The target was a fibronectin type-III domain-containing protein from Periophthalmus magnuspinnatus, possibly a single domain of it.

Target sequence: MIHNLTVTGVSTSSMNLSWTKPAGHSSFYTVHWTDGHEPMTETVTETFTGITNLTAGVEYNITVTAVAGDHETKGGGESIAQYTSKYNMQ

Starting nanobody, numbered sequentially along the chain: DVQLVESGGGLVQPGGSLRLSCAYSGSIYGIRLLDWYRQAPGKERELVAGIIIIRRTGADSTNYADSVKGRFTISRDSAKNTVYLQMNSLKPEDTAVYYCNAKRLVRIDFYNYWGQGTQVTVSS

Predicted structure:
């Protein structure tokens, strides 16, 4: 399992994420996010990433899952929820 | 609807080299992993080497089974839609059928596609 999934930065259209890798060797991670509509998924090899093209002022549910070196064994997903920023009213 | 065709297997002496090729075609948009697996008689299939395609950066990340590190190199030519496995310093223990595999991301699910395999035999 990954640990400490954290949102490290938020804008009106993006979020930065970080986490701690699980015990053992992970080959890559899948990052899944949704605001309740069509979900998105991407692959990354670092323990951090940015997700982009998000809708402002909306809550996203984000799940990160580690995949082992065999490219088949998955850890359980860890999830958080986070709102994007709202537009500035200047 | 991804097709994979391996080639380049054969018989080689210990210490020799072979280069395997895998041409991939069809619905290739969304492929995120291009891997070589092998299966020796009486054994389970194992990952030998893999390419993880990082769409955000355009970079490839590679990984290898411990038993082949330093001897095998995986690479791809995206213009030719071909992945390669350069196998050096071959040992009898490398004797197996080698399979090309692609993992394609469709929406939120990964789908596996397999080639038919190519035999590699390392023997005196």
């Amino acid at each position: 399992m990954i640990h400490n999934l954290t949102v490290t930065g938020v804008s009106t259209s993006s979020m930065n994420l970080s986490w701690t890798k699980p015990a053992g060797h992970s080959s890559f991670y899948t990052v899944h996010w949704t605001d309740g509509h069509e979900p998105m998924t991407e692959t990354v090899t670092e323990t951090f990433t940015g997700i982009t093209n998000l809708t402002a002022g909306v809550e996203y549910n984000i799940t990160v899952t580690a995949v082992a070196g065999d490219h088949e064994t998955k850890g359980g997903g860890e999830s958080i929820a986070q709102y994007t920023s709202k537009y500035n009213m200047q | 609807d991804v097709q994979l065709v391996e080639s380049g297997g054969g018989l080689v002496q210990p210490g020799g080299s072979l280069r395997l090729s895998c041409a991939y075609s069809g619905s290739i948009y969304g492929i995120r992993l291009l891997d070589w697996y092998r299966q020796a008689p009486g054994k389970e299939r194992e990952l030998v080497a893999g390419i993880i395609i990082i769409r955000r950066t355009g970079a490839d990340s590679t990984n290898y089974a411990d038993s082949v590190k330093g001897r095998f190199t995986i690479s791809r030519d995206s213009a030719k839609n071909t992945v390669y496995l350069q196998m050096n310093s071959l040992k009898p223990e490398d004797t197996a059928v080698y399979y090309c595999n692609a993992k394609r991301l469709v929406r939120i699910d990964f789908y596996n596609y397999w080639g038919q395999g190519t035999q590699v035999t390392v023997s005196s």

All structures and changes in binding were computed, and none was measured in the lab.

Trial 1 made the edits I52Q and L105S in the starting nanobody, and was predicted to leave it far less able to bind. I52 in CDR2 had rested against target F28, T45 and H71, and L105 in CDR3 against target T41. The variant could not be placed reliably on the target. Both edits made a greasy side chain polar, but their effects could not be separated.

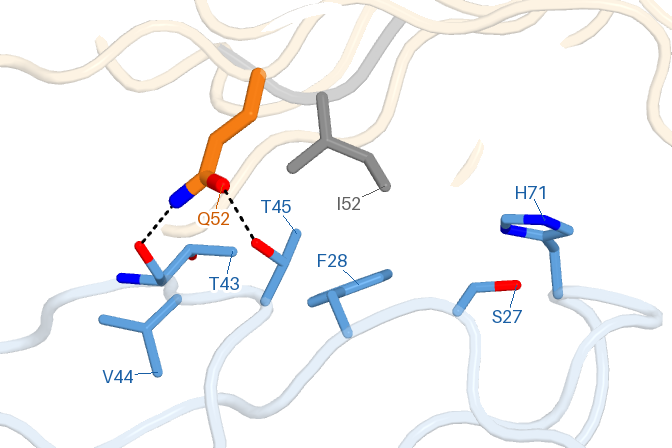
I52Q near target F28, T45 and H71, with the old side chain gray, the new one orange and target residues blue. Dashes in these pictures mark polar contacts in a single prediction; the discussion ignores those that don't recur across predictions.

Trial 2, R56N with F110E, was a predicted step backward from the best design so far. R56 in CDR2 had only grazed target T49 and G50, while F110 in CDR3 lay on target T30 and T43. The new binding mode was uncertain. Putting a charge where a ring had covered two threonines may have contributed.

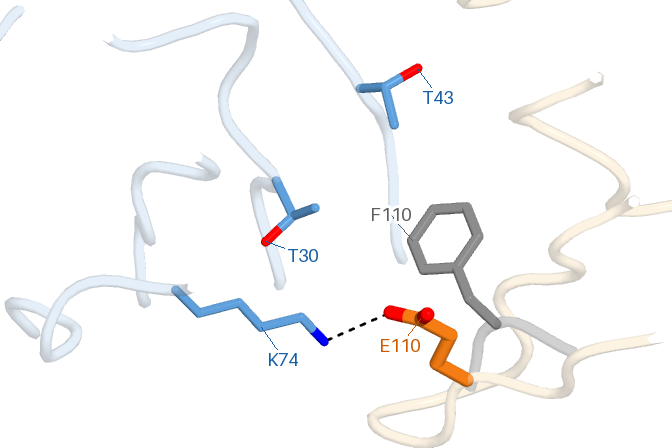
F110E near target T30, T43 and K74.

Trial 3 combined R32Q and L105R, and predicted binding deteriorated sharply. R32 in CDR1 had formed a salt bridge with target E42 and leaned on target T43. Glutamine could not supply that charge, and arginine added a long, charged side chain where L105 had met target T41. Without a dependable structure, neither could be singled out.

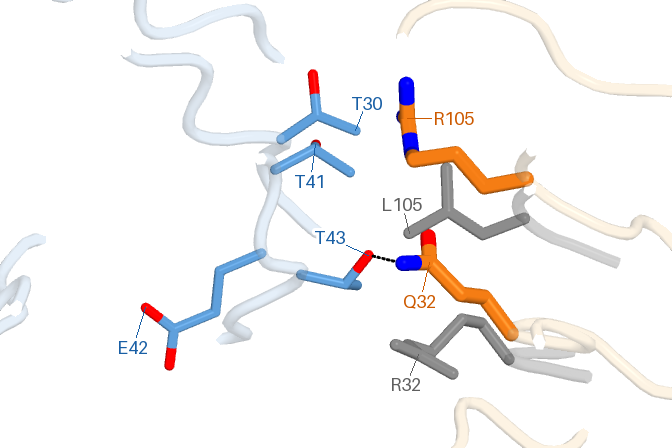
L105R and R32Q near target T41, E42 and T43.

Trial 4, L33R, was expected to bind much more weakly than the best design so far. L33 in CDR1 had sat against the rings of target F28 and H71. The variant found no convincing position, plausibly because a long, charged side chain suited that spot poorly.

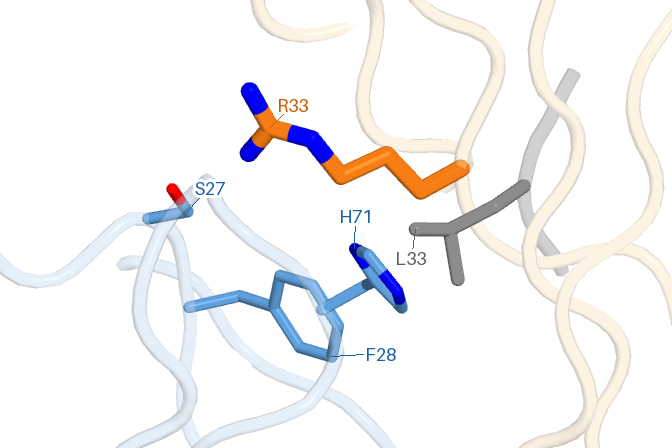
L33R near target F28 and H71.

Trial 5, D35T with R107T, greatly diminished predicted affinity. D35 in CDR1 had touched and hydrogen-bonded to target H71, and R107 in CDR3 had formed a salt bridge with target E38. Both charges were removed at once, and the complex was too uncertain to show which mattered.

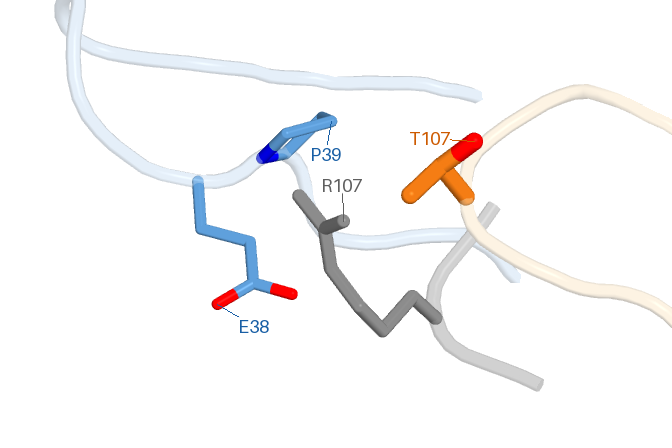
R107T near target E38 and P39.

Trial 6 introduced L33G and F110W, and the binder's modelled hold loosened greatly. Glycine removed the side chain that had met target F28 and H71, while tryptophan enlarged the ring over target T30 and T43. A cavity, crowding or both were possible, but no trustworthy structure emerged.

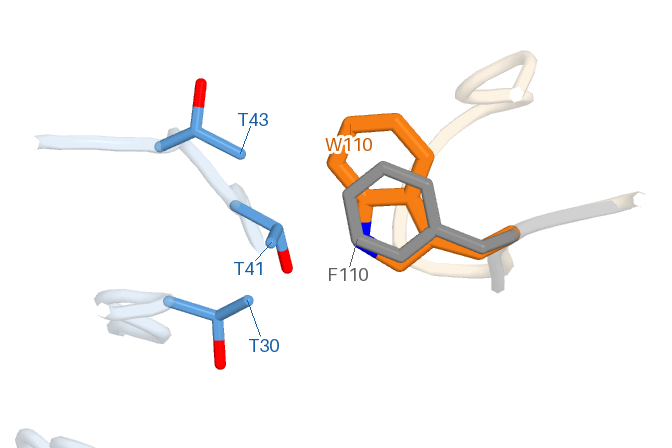
F110W near target T30, T41 and T43, with the variant laid onto the earlier design's pose.

Trial 7, G50S with I54N, was predicted to leave the binder far less able to bind. In CDR2, G50 had just brushed target H71 and I54 had rested on target V44 and T45. Asparagine was probably a poor partner for valine, and serine may have crowded the histidine, though the new arrangement was unresolved.

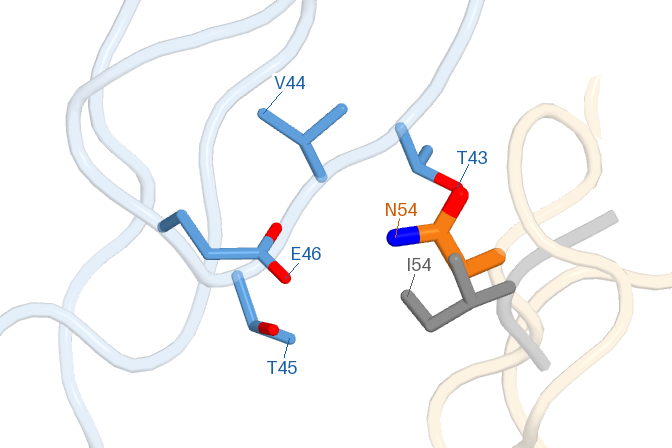
I54N near target V44, T45 and E46.

Trial 8, L33F, was a large step backward in predicted binding, and left the binder without a credible placement. Phenylalanine kept the position hydrophobic beside target F28 and H71, so greasiness alone appeared insufficient. Together with L33R, this suggested limited room there.

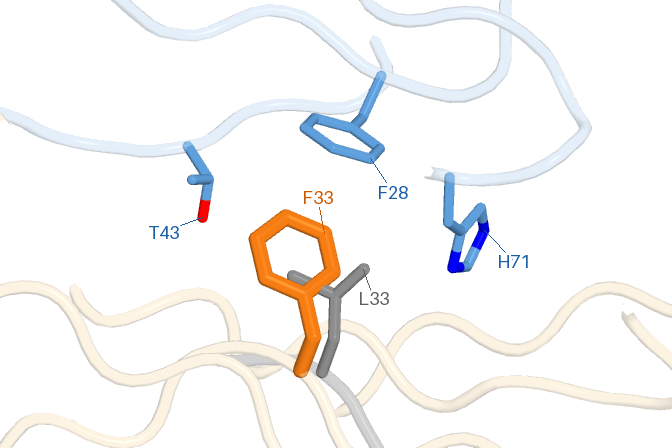
L33F near target F28, T43 and H71.

Trial 9 paired R32S with D35L, and computed binding fell steeply. Serine could not replace the salt bridge from R32 to target E42, nor leucine the hydrogen bond from D35 to target H71. Either loss could have mattered, and the new contacts could not be established.

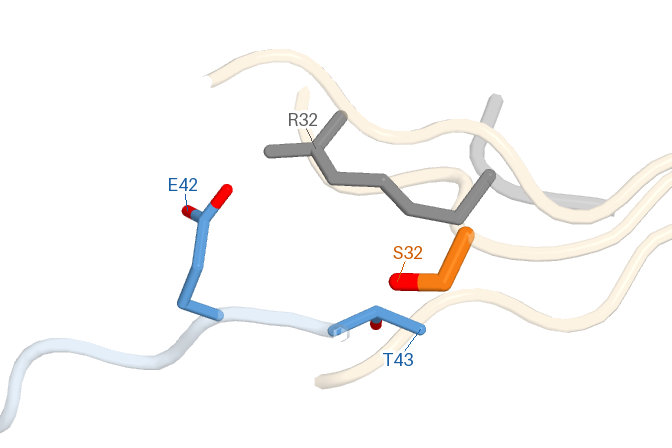
R32S near target E42 and T43.

Trial 10, R107K with F110V, was expected to bind far more weakly than the best design so far. Lysine kept the positive charge that had paired with target E38, while valine offered less reach toward target T30 and T43. Keeping that charge was evidently not enough, although the uncertain structure left the cause open.

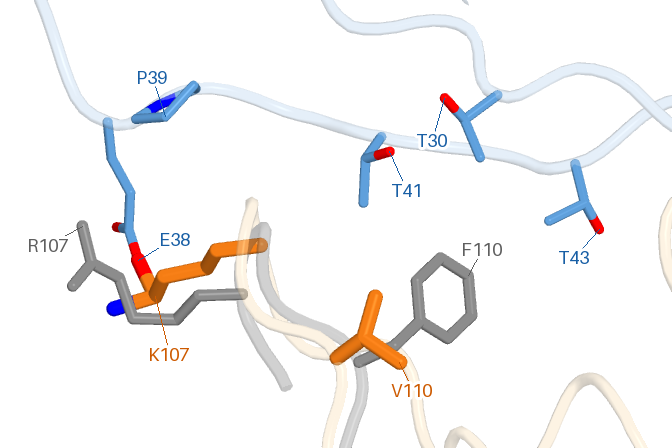
R107K and F110V near target T30, E38, P39 and T43.

Trial 11, R55Y, left predicted affinity about intact and was not kept. R55 in CDR2 had hardly reached target E42. Tyrosine lay against that residue, and its backbone hydrogen-bonded to the backbone of target T43. These added contacts brought no clear benefit.

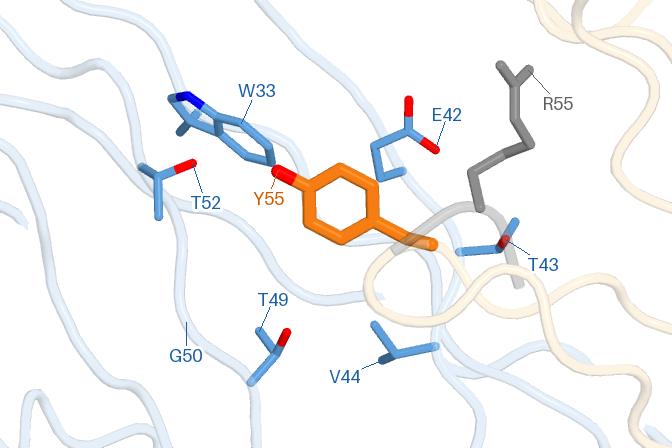
R55Y near target E42, T43 and V44.

Trial 12 introduced L33E and D35R, and the predicted hold loosened severely. Glutamate put a charge against target F28, and arginine reversed the charge of a hydrogen-bond partner of target H71. Both plausibly disturbed the same patch, but the binder could not be positioned with any certainty.

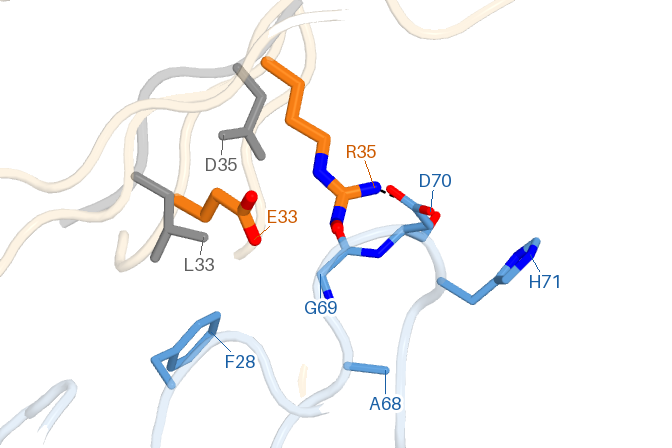
D35R and L33E near target F28, D70 and H71.

Trial 13, K103N, was predicted to leave the binder much less able to bind. K103 in CDR3 had lain against target H71, and the variant had no well-defined binding mode. The shorter asparagine probably could not provide the surface that lysine's long carbon chain had offered the ring.

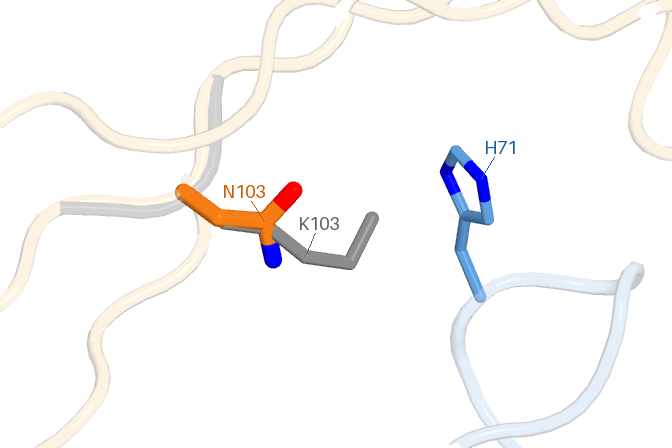
K103N near target H71, with the variant laid onto the earlier design's pose.

Trial 14, L105G with R107G, was a large predicted improvement and replaced the starting nanobody as the best design so far. Position 105 kept only a faint contact with target T41. Position 107 gave up its salt bridge with target E38 and hydrogen-bonded to target T41 through its backbone.

Elsewhere, binder R55 and R56 gained salt bridges with target E42 and E46, respectively, and binder R32 gained a hydrogen bond to the backbone of target T41. Binder Y37 lost its bond to the backbone of target D70, while binder I52 and I108 lost touch with target T45 and P39. The glycines may have let CDR3 bend and the binder settle differently, though neither was tested alone.

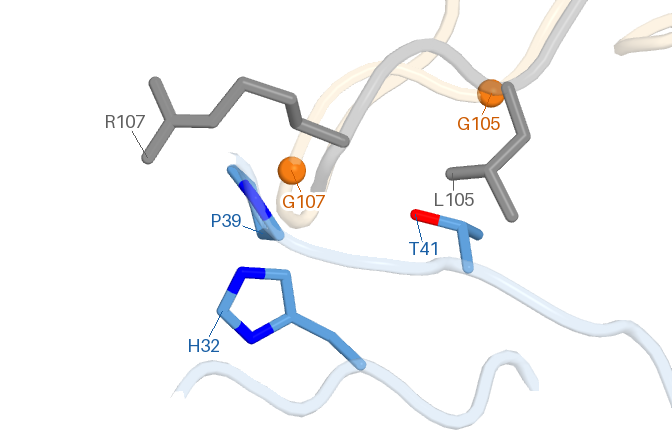
R107G and L105G near target H32, P39 and T41, with the old binder laid onto the new pose.

Trial 15 added I108F to the double-glycine design, and predicted binding improved, so the edit was kept. I108 in CDR3 had by then been touching target T63, whereas phenylalanine lay against target H32 and P39. A flat ring probably matched the histidine and proline better. The backbone hydrogen bond of binder G107 also moved from target T41 to E38.

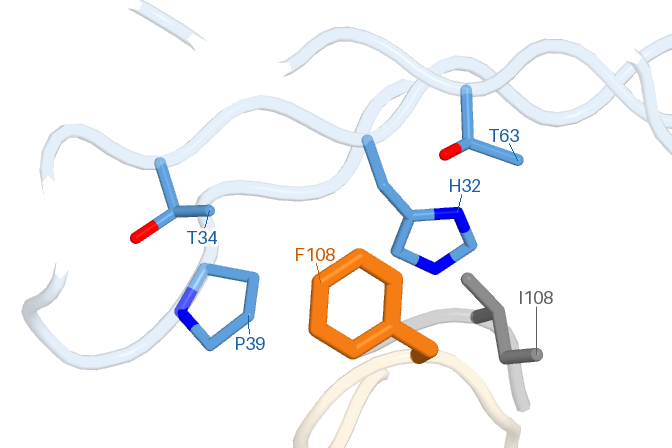
I108F near target H32, T34, P39 and T63.

Trial 16, I54N with F110L, was expected to bind much more weakly than the best design so far and was dropped. Position 54 traded its contact with target V44 for a hydrogen bond to target E46. Position 110 shifted from target T30 and T41 to target F28, T30 and T43, and the bond from binder G107 returned to target T41. As in trial 7, an exposed hydrogen bond or polar group may have been a poor exchange for hydrophobic contact at 54, but I54N was not isolated.

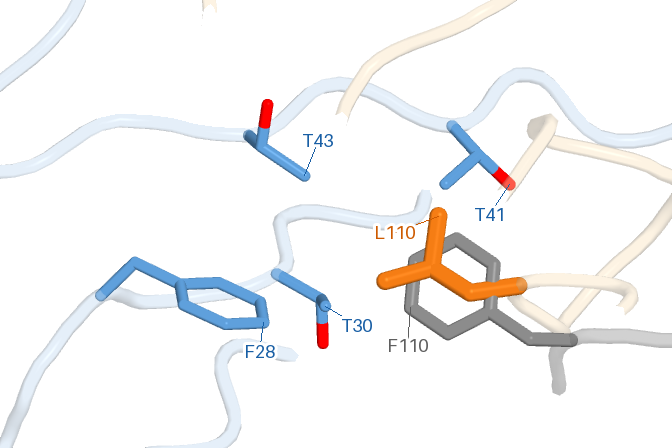
F110L near target F28, T30, T41 and T43.

Trial 17 applied R56N and F110E to the best design so far, where they greatly diminished predicted affinity and were discarded. Position 56 lost its salt bridge with target E46 and rested on target E42. E110 paired with target K74 in place of the ring's contacts with target T30 and T41. Binder R32 also lost its links to target T41, E42 and T43. The new salt bridge, with a few gains elsewhere, apparently could not cover these losses.

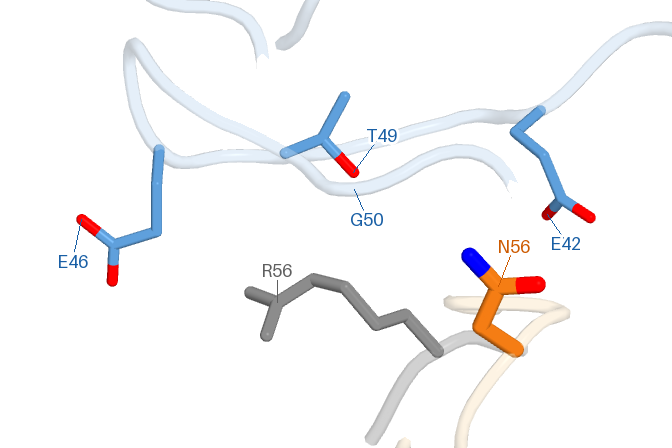
R56N near target E42, E46 and T49.

Trial 18 introduced L33I and F110L, and the modelled hold tightened, so both were carried forward. I33 touched target F28 as leucine had, and L110 met target F28 and T30 instead of T30 and T41. Binder I52 regained target T45, and binder Y37 swapped its hydrogen bond from target E72 to the backbone of target D70. Binder N63 lost a bond to the backbone of target G69.

Medium-sized aliphatic side chains may have fitted better around target F28, though the credit could not be divided. Since F110L appeared here too, I54N became the likelier cause of the drop in trial 16.

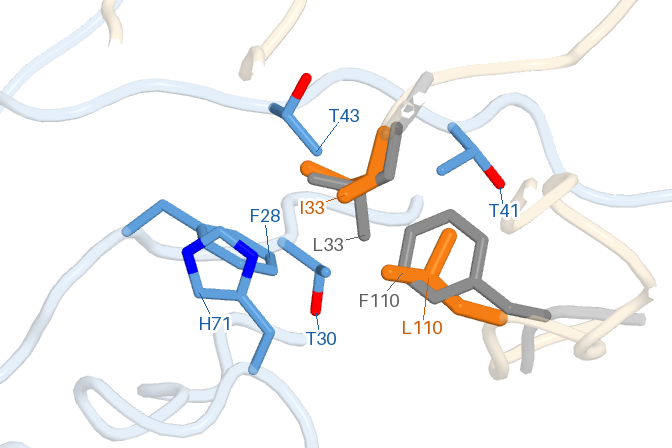
F110L and L33I near target F28, T30 and H71.

Trial 19, R55E, was predicted to leave the binder far less able to bind and was not kept. R55 had lain against target E42 in a salt bridge, while glutamate scarcely reached it. Binder R32 and R56 also lost their salt bridges with target E42 and E46, and binder I54 left target V44. Charge repulsion was the likely cause, since uncharged tyrosine had been tolerated here, albeit in the starting design.

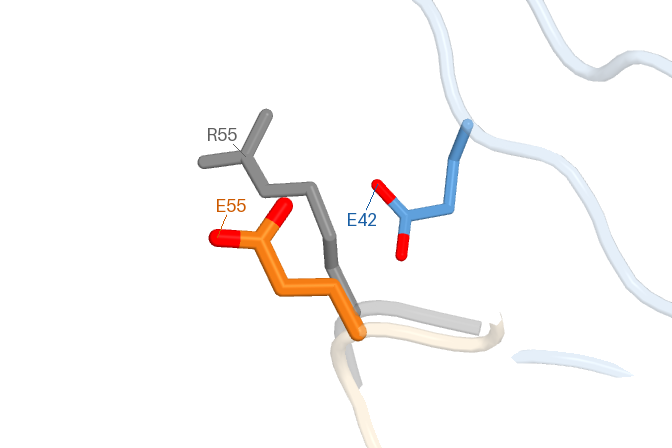
R55E near target E42.

The best design overall came from trial 18 and carried L33I, L105G, R107G, I108F and F110L. It was predicted to bind far better than the start, with a confidently modelled interface.

Final sequence: DVQLVESGGGLVQPGGSLRLSCAYSGSIYGIRILDWYRQAPGKERELVAGIIIIRRTGADSTNYADSVKGRFTISRDSAKNTVYLQMNSLKPEDTAVYYCNAKRGVGFDLYNYWGQGTQVTVSS

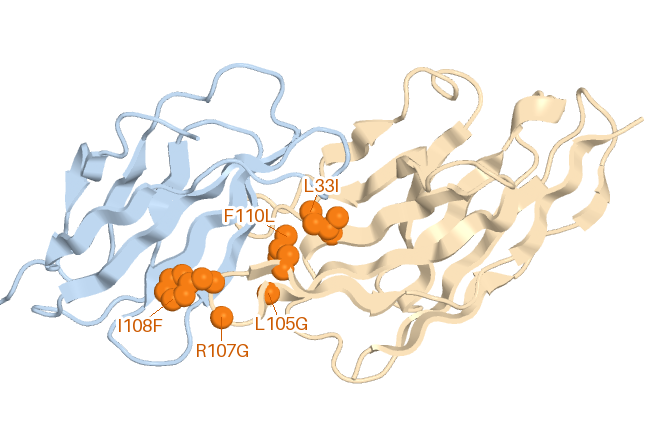
The final complex, with the target pale blue, the binder pale orange and side chains that differ from the start as orange spheres.

The predictions favored a snug hydrophobic patch around target F28, made by binder I33, I52 and L110, with binder I54 on target V44. They also favored an aromatic ring at binder 108, which in the final design covered target H32, T34, P39 and T63, and glycines together at binder 105 and 107.

Target H71 was surrounded by binder D35, L47, I52, N63 and K103, with D35 and N63 supplying hydrogen bonds. The target's charges were met by opposite ones: binder R32 and R55 at target E42, binder R56 at target E46, framework R45 at target E72, and binder D109 at target K74.

The clearest things to avoid, each from a single edit, were arginine or phenylalanine at binder 33, shortening K103 to asparagine, and a negative charge at binder 55. Paired edits also argued, less firmly, against replacing R32 or D35 and against polar side chains at binder 52, 54 and 110.